# Shaping a nanobody against a Curtobacterium DUF3263 protein

A threonine sits where a loop enters a helix in the DUF3263 domain-containing protein from Curtobacterium, offering both backbone and side chain to a nanobody. Every structure here is a model, and every binding outcome is a prediction drawn from it.

Target: MGTNFGTTQVPKLTSEARNLLEFESAQPRNDRRKEAAIRDTFGYSWVRYQQKLHALVTTQAAVAAYPMVCARVQRISGRNGLRQSVAS

Starting nanobody: QVKLEESGGGSVQTGGSLRLTCAASGRTSSLDYMGWFRQAPGKEREFVSGIDLKDGETGYADSVKGRFTISRDNAKNTVDLQMNSLKPEDTAIYYCAADELGLSFDSIEGIDYWGQGTQVTVSS

Computed backbone of the complex, before any changes:
């Protein structure tokens, strides 16, 4: 029985990365309700959440597992380029 | 803040073994991920192994699968990397990494905390 060790490994997301992407998928509107929910769910400020989300949505693992939310987040980030304050 | 300290590095011959330990101190309760990355001279830092601190899932780079084993010690906030069947290609500085939110196991971008590194040298 031949096993192809490591030749087709799919990148893995951590469990909390999956939680964040599922949360973003369920709450796409960037408003005060979402900001409050982020604080309640993750304990994060808006800026911290956005920093982690934007780092996450460009990973191969996130795009493979959650292509629709990743594409949406990346599209909105491109539209908000110079006006977006998620980078420190 | 979180501070990471690596130990266990050193020199061994091809086929030898080493065990690296990363000790986390500070606000460690918020960590969701710990992992090991390495950097050989003239190369970029690359993923070696990682562990999800919430569910215990592990990940490995293809180049180390079957030879390296990552584990954690809940009592001491430590993560160990058992490295067996070492090769000269494993020679590098090994860095411990930790992250509060968690990303993909192999992502370097967005990692919150890095250790100072420990040298591993494998001679032929």
């Amino acid at each position: 029985m031949g096993t192809n060790f490591g030749t087709t490994q799919v990148p893995k997301l951590t469990s909390e990365a999956r939680n964040l992407l599922e949360f973003e998928s369920a709450q796409p509107r960037n408003d005060r309700r979402k900001e409050a929910a982020i604080r309640d769910t993750f304990g994060y400020s808006w800026v911290r959440y956005q920093q982690k989300l934007h780092a996450l949505v460009t990973t191969q693992a996130a795009v493979a597992a959650y292509p629709m939310v990743c594409a949406r987040v990346q599209r909105i980030s491109g539209r908000n380029g110079l006006r977006q304050s998620v980078a420190s | 803040q979180v501070k990471l300290e690596e130990s266990g590095g050193g020199s061994v011959q091809t086929g030898g073994s080493l065990r690296l330990t990363c000790a986390a101190s500070g606000r460690t309760s918020s960590l969701d991920y710990m992992g090991w990355f390495r950097q050989a001279p003239g190369k970029e830092r690359e993923f070696v192994s990682g562990i999800d601190l919430k569910d215990g899932e592990t990940g490995y780079a293809d180049s180390v699968k079957g030879r390296f084993t990552i584990s954690r010690d809940n009592a001491k906030n430590t993560v160990d990397l058992q490295m067996n069947s070492l090769k000269p290609e494993d020679t590098a500085i090994y860095y411990c990494a930790a992250d509060e939110l968690g990303l993909s196991f192999d992502s370097i971008e967005g990692i919150d905390y890095w250790g100072q590194g420990t040298q591993v040298t494998v001679s032929s």

Numbering is sequential along each chain, without an antibody scheme. The nanobody's CDR3 initially pairs its backbone with target Lys12 and that threonine, Thr14, while its acidic residues meet target Arg48 and Lys52. Each round alters the parent, the best design so far.

## Round 1: G59W/L101I/L103F

Problem: What follows from G59W in CDR2 with L101I/L103F in CDR3?

Solution: A large predicted loss. The parent's Gly59 grazes target Lys12, Leu101 rests against target Leu20, Tyr44 and Lys52, and Leu103 hydrogen-bonds to target Thr14. The variant has no reliable pose, and no single replacement can be blamed.

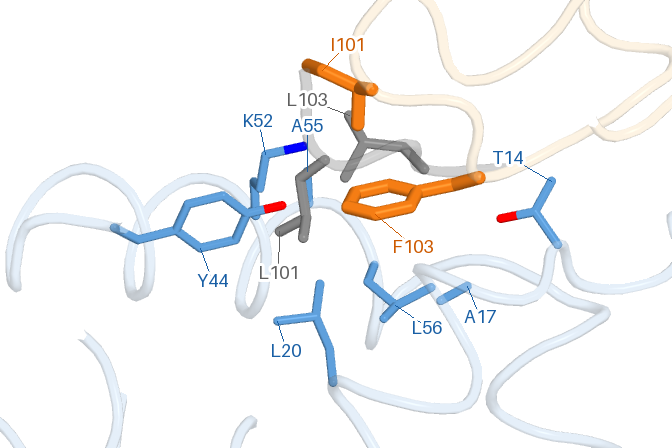
L103F and L101I near target Thr14, Leu20 and Lys52, with old side chains gray, new ones orange and target residues blue. Each close-up shows one of several predicted models, with close polar atoms joined by dashes; the description keeps to bonds found in a majority of the models.

## Round 2: F105I

Problem: How does F105I fare in CDR3?

Solution: Computed binding goes down sharply. Binder Phe105 lies along target Lys12, Leu13 and Thr14, and isoleucine leaves the docking uncertain. This parent may depend on the ring's broad surface.

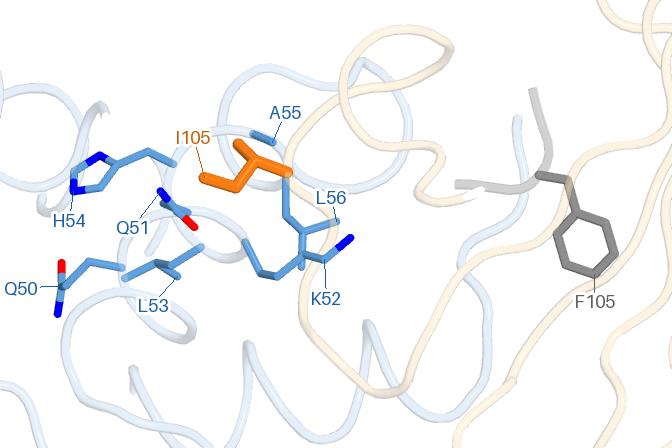
F105I laid onto the parent's pose, with target Gln50 through Leu56.

## Round 3: K54N/G102L/D106F

Problem: What does K54N in CDR2 do alongside G102L/D106F in CDR3?

Solution: The set is predicted to be very harmful. The original residues only brush the target: Lys54 at Ser15 and Glu16, Gly102 at Thr14 and Ala17, and Asp106 at Pro11. No dependable complex emerges, so lightly touching positions are not necessarily free to change.

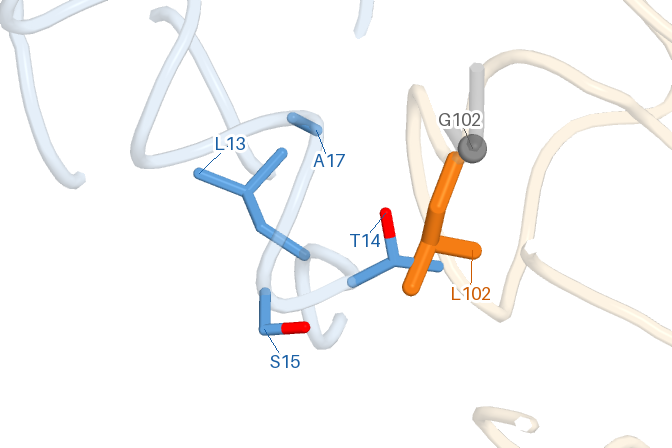
G102L laid onto the parent's pose, near target Thr14 and Ala17.

## Round 4: F105N

Problem: What is the effect of F105N?

Solution: Predicted affinity decreases steeply, and the nanobody finds no settled placement. Small, polar asparagine is probably a poor substitute for the ring covering target Lys12 through Thr14.

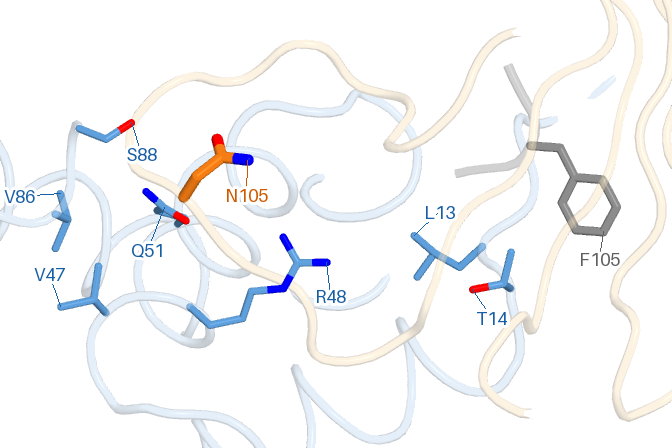
F105N laid onto the parent's pose, with target Leu13, Thr14 and Arg48.

## Round 5: D112N

Problem: How does CDR3 respond to D112N?

Solution: With a predicted loss. Binder Asp112 forms salt bridges with target Arg48 and Lys52, and the asparagine variant cannot be placed confidently. The side chains are similar in shape, suggesting that this parent needs the charge.

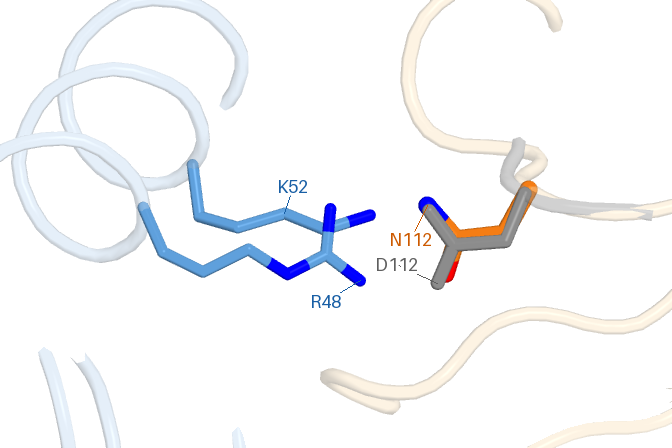
D112N laid onto the parent's pose, beside target Arg48 and Lys52.

## Round 6: D32E/D52V/E100R

Problem: What comes of D32E/D52V/E100R, which spans all three CDRs?

Solution: Predicted affinity increases, making this the new parent. The pose shifts, and the longer binder Glu32 forms salt bridges with target Arg48 and Lys52, though it remains near the like-charged Glu16. Binder Val52 keeps the packing on target Thr14, while binder Glu57 gives up its salt bridge to target Lys12 and takes over Asp52's hydrogen bonds to target Ser15.

Binder Arg100 reaches target Arg48 through a backbone hydrogen bond, replacing Glu100's salt bridge. The credit belongs to the set as a whole.

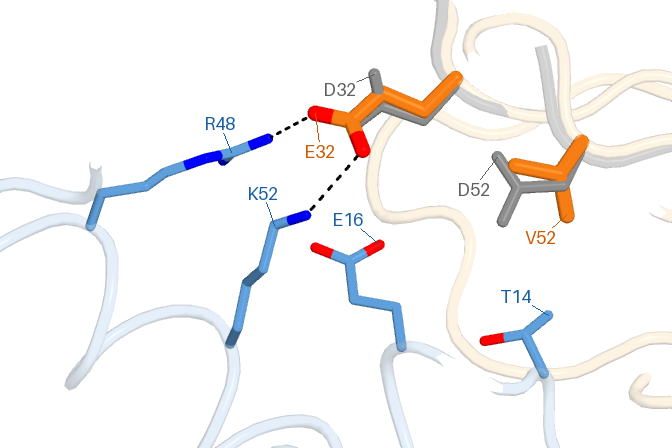
D32E and D52V near target Thr14, Glu16, Arg48 and Lys52, with the old binder laid onto the new pose.

## Round 7: E57A/L101P/L103F

Problem: Where does E57A in CDR2 lead when joined by L101P/L103F?

Solution: To a large predicted loss, without a trustworthy pose. Alanine lacks Glu57's means of bonding to target Ser15. Proline may distort the backbone where Leu101 bonds to target Lys52, and phenylalanine may crowd Leu103's place against target Ala17, Lys52 and Leu56. Any could contribute.

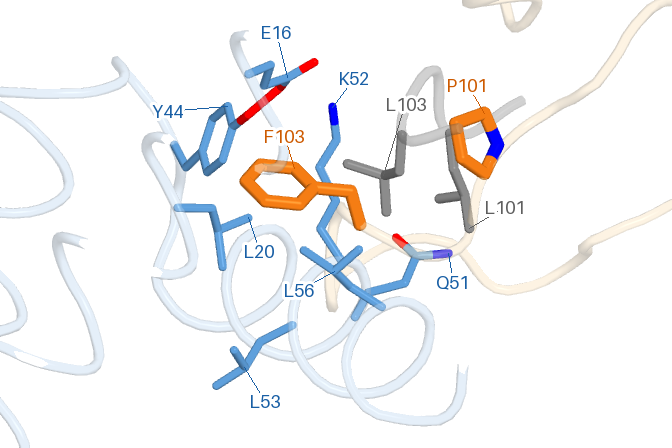
L103F and L101P laid onto the parent's pose, near target Gln51, Lys52 and Leu56.

## Round 8: D106E

Problem: What does D106E do in CDR3?

Solution: Computed binding goes down. Binder Glu106 packs against target Lys12 and forms a salt bridge with it, just as Asp106 does, so the contacts do not explain the difference.

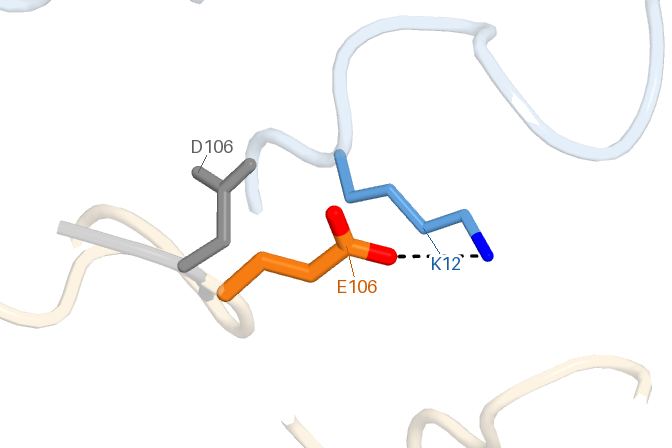
D106E beside target Lys12.

## Round 9: G102Q

Problem: How does G102Q fare?

Solution: It is predicted to be strongly harmful. Binder Gly102 hydrogen-bonds through its backbone to target Thr14, and the glutamine variant has no clear docking. The loop may need glycine's compactness or backbone freedom.

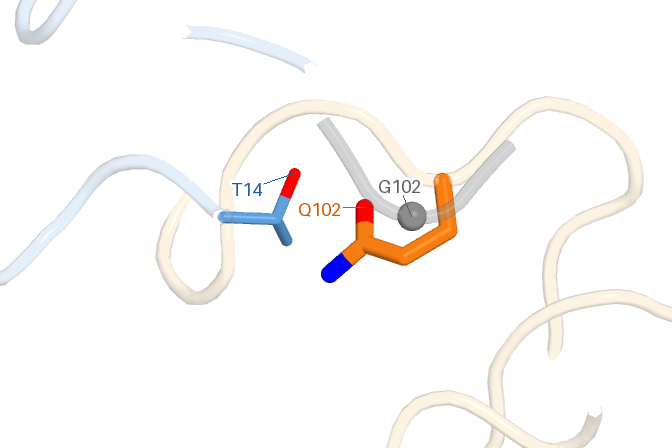
G102Q beside target Thr14.

## Round 10: S104L

Problem: What happens with S104L in CDR3?

Solution: A predicted gain, and the replacement is carried forward. Binder Ser104 hydrogen-bonds to the backbone of target Lys12, whereas Leu104 nestles against target Leu13 and Thr59. Burying nonpolar surface appears to outweigh the lost bond.

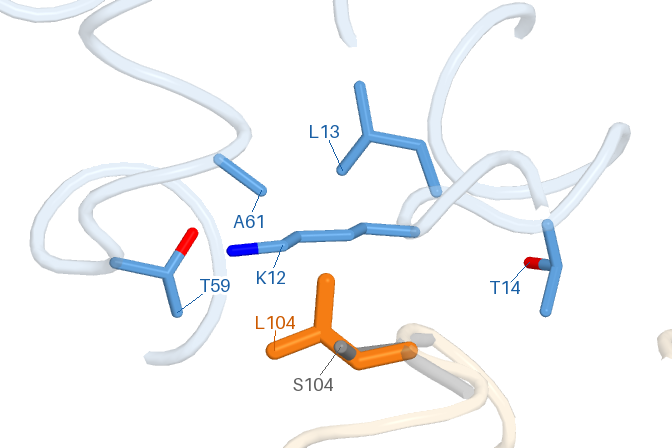
S104L among target Lys12, Leu13, Thr14, Thr59 and Ala61.

## Round 11: F105I

Problem: What does F105I do in the current parent?

Solution: It is predicted to be harmless, with no clear gain, so Phe105 stays. Ile105 keeps the backbone bond to target Lys12 and the packing on Thr14 but loses Leu13. Binder Leu104 and Ser107 pick up target Pro11. The contrast with round 2 suggests that the intervening replacements reduce reliance on the ring.

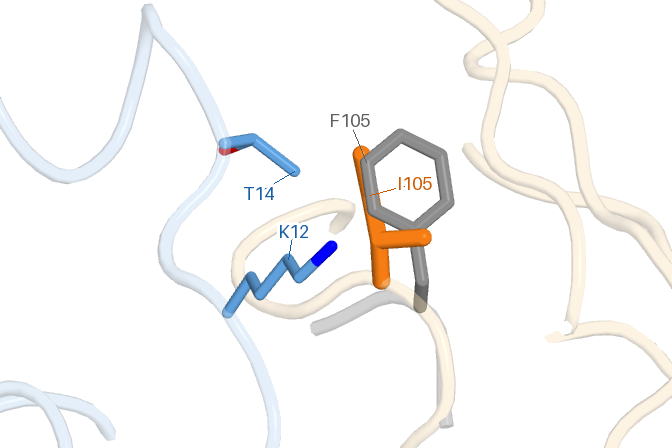
F105I near target Lys12 and Thr14, with the old binder laid onto the new pose.

## Round 12: G102R

Problem: What is the result of G102R?

Solution: Predicted affinity decreases greatly, and the pose is unresolved. As with glutamine, a side chain plausibly disturbs the turn that presents binder Gly102's backbone to target Thr14.

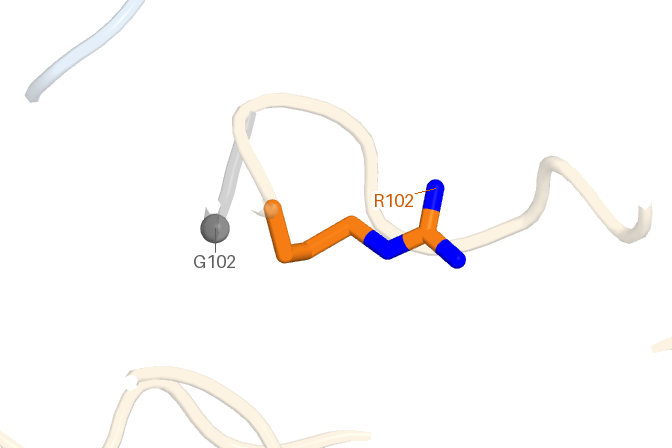
G102R, with no target residue close enough to be drawn.

## Round 13: R100K/L104V/D106Y

Problem: How does R100K/L104V/D106Y play out in CDR3?

Solution: Computed binding goes far down. In a shifted pose, binder Lys100 loses the bond to target Arg48 and merely skims Glu16, and Val104 makes no lasting contact. Binder Tyr106 takes over target Leu13 and Thr59 and bonds to the backbone of Lys12 and Thr14. Its new contacts apparently cannot offset the rearrangement.

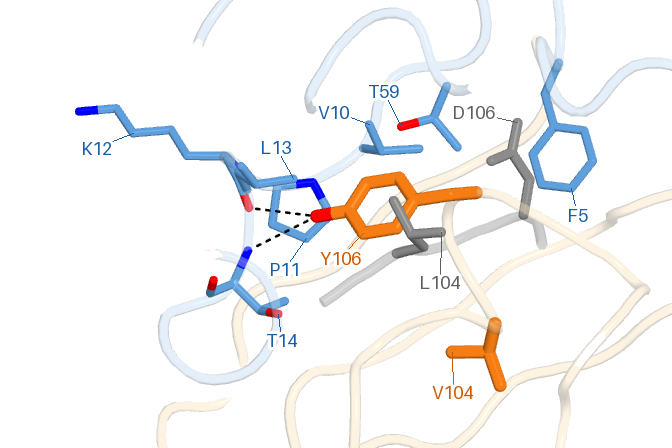
D106Y and L104V near target Lys12, Leu13, Thr14 and Thr59, with the old binder laid onto the new pose.

## Round 14: L103F

Problem: What does L103F do on its own?

Solution: It brings a large predicted loss, with no credible docking. Binder Leu103 bonds through its backbone to target Thr14 and fits against Ala17, Lys52 and Leu56. A rigid ring probably suits that space poorly, which may also bear on rounds 1 and 7.

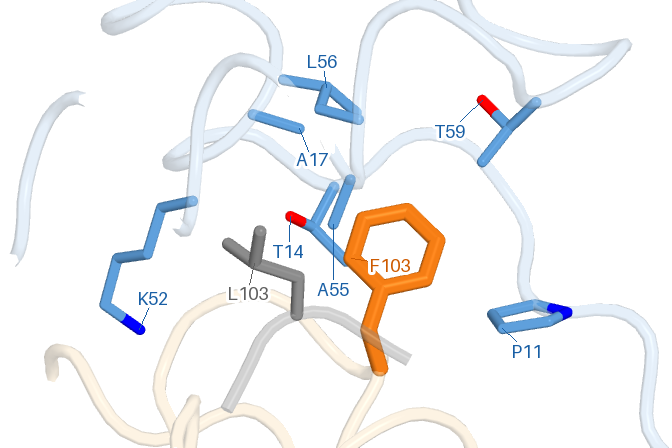
L103F among target Thr14, Ala17, Lys52 and Leu56.

## Round 15: F105Y

Problem: How does F105Y fare?

Solution: The replacement is predicted to be highly harmful. The pose moves, and binder Tyr105 holds no stable contact, losing the pairing with target Lys12 and packing on Leu13 and Thr14. Considering asparagine's result too, polar groups seem unwelcome here.

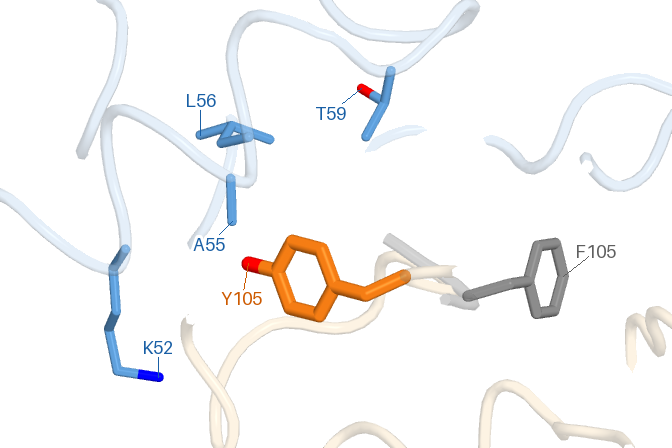
F105Y with target Lys52, Ala55, Leu56 and Thr59, the old binder laid onto the new pose.

## Round 16: D106G

Problem: What follows from D106G?

Solution: Computed binding goes up, and this becomes the parent. Binder Asp106 leans on target Lys12, while Gly106 only grazes Pro11. Binder Ser107 now packs on target Pro11, although Phe105 loses Leu13. Glycine may let the loop settle more comfortably, but the contacts alone do not establish why.

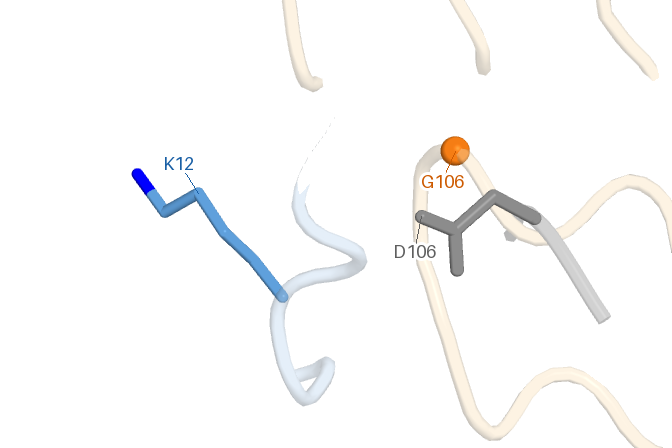
D106G beside target Lys12.

## Round 17: K54Y/L101E/L103A

Problem: What comes of K54Y/L101E/L103A?

Solution: Predicted affinity decreases heavily, and no firm pose remains. Tyrosine cannot reproduce binder Lys54's salt bridge to target Glu16. Glutamate puts charge where Leu101 packs on target Gln51, and alanine removes most of Leu103's packing surface. Their separate effects are unknown.

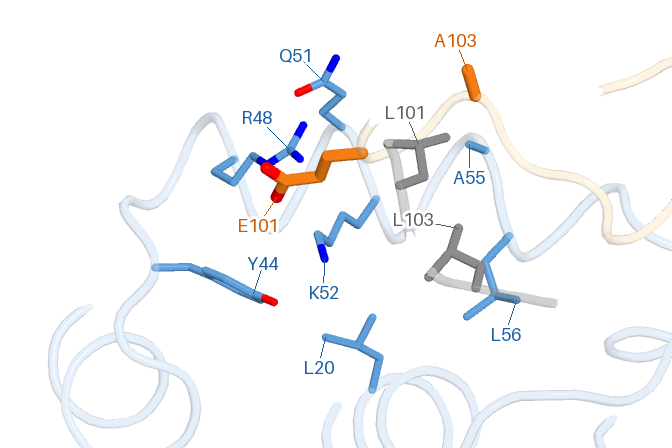
L103A and L101E laid onto the parent's pose, near target Gln51, Lys52 and Leu56.

## The resulting design

The best design comes from round 16 and carries D32E/D52V/E100R/S104L/D106G. Its modelled interface is confident, and it shows a large predicted gain over the start.

Final nanobody: QVKLEESGGGSVQTGGSLRLTCAASGRTSSLEYMGWFRQAPGKEREFVSGIVLKDGETGYADSVKGRFTISRDNAKNTVDLQMNSLKPEDTAIYYCAADRLGLLFGSIEGIDYWGQGTQVTVSS

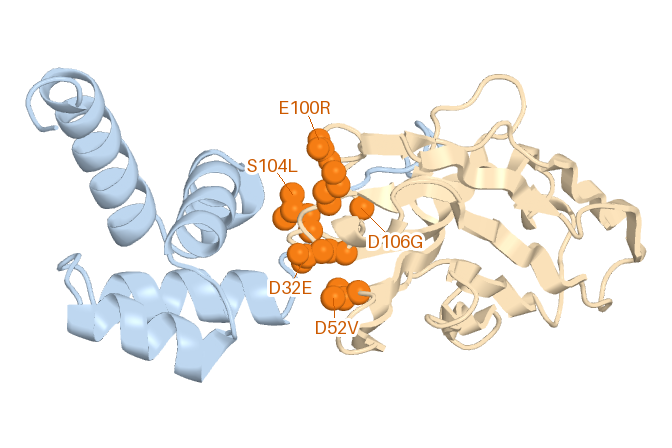
The final complex, with the target pale blue, the binder pale orange and side chains that differ from the start as orange spheres.

## What this target wants

The predictions favor a CDR3 backbone paired with target Lys12 and Thr14. Along it, they favor binder Gly102, Leu103 against target Ala17, Lys52 and Leu56, and Leu104 against target Leu13 and Thr59. Binder position 105 suits a nonpolar side chain, with phenylalanine safer than isoleucine, and position 106 does best with glycine.

Around this core, the favored model places binder Glu32 by target Arg48 and Lys52, Lys54 by target Glu16 and Tyr44, Val52 on target Thr14 and Glu57 at target Ser15. Binder Arg100 and Leu101 contribute backbone bonds to target Arg48 and Lys52. None of these positions is tested alone.

The predictions argue against long side chains at binder position 102, phenylalanine at 103, polar groups at 105, glutamate at 106 and, at least in the starting design, neutralizing Asp112.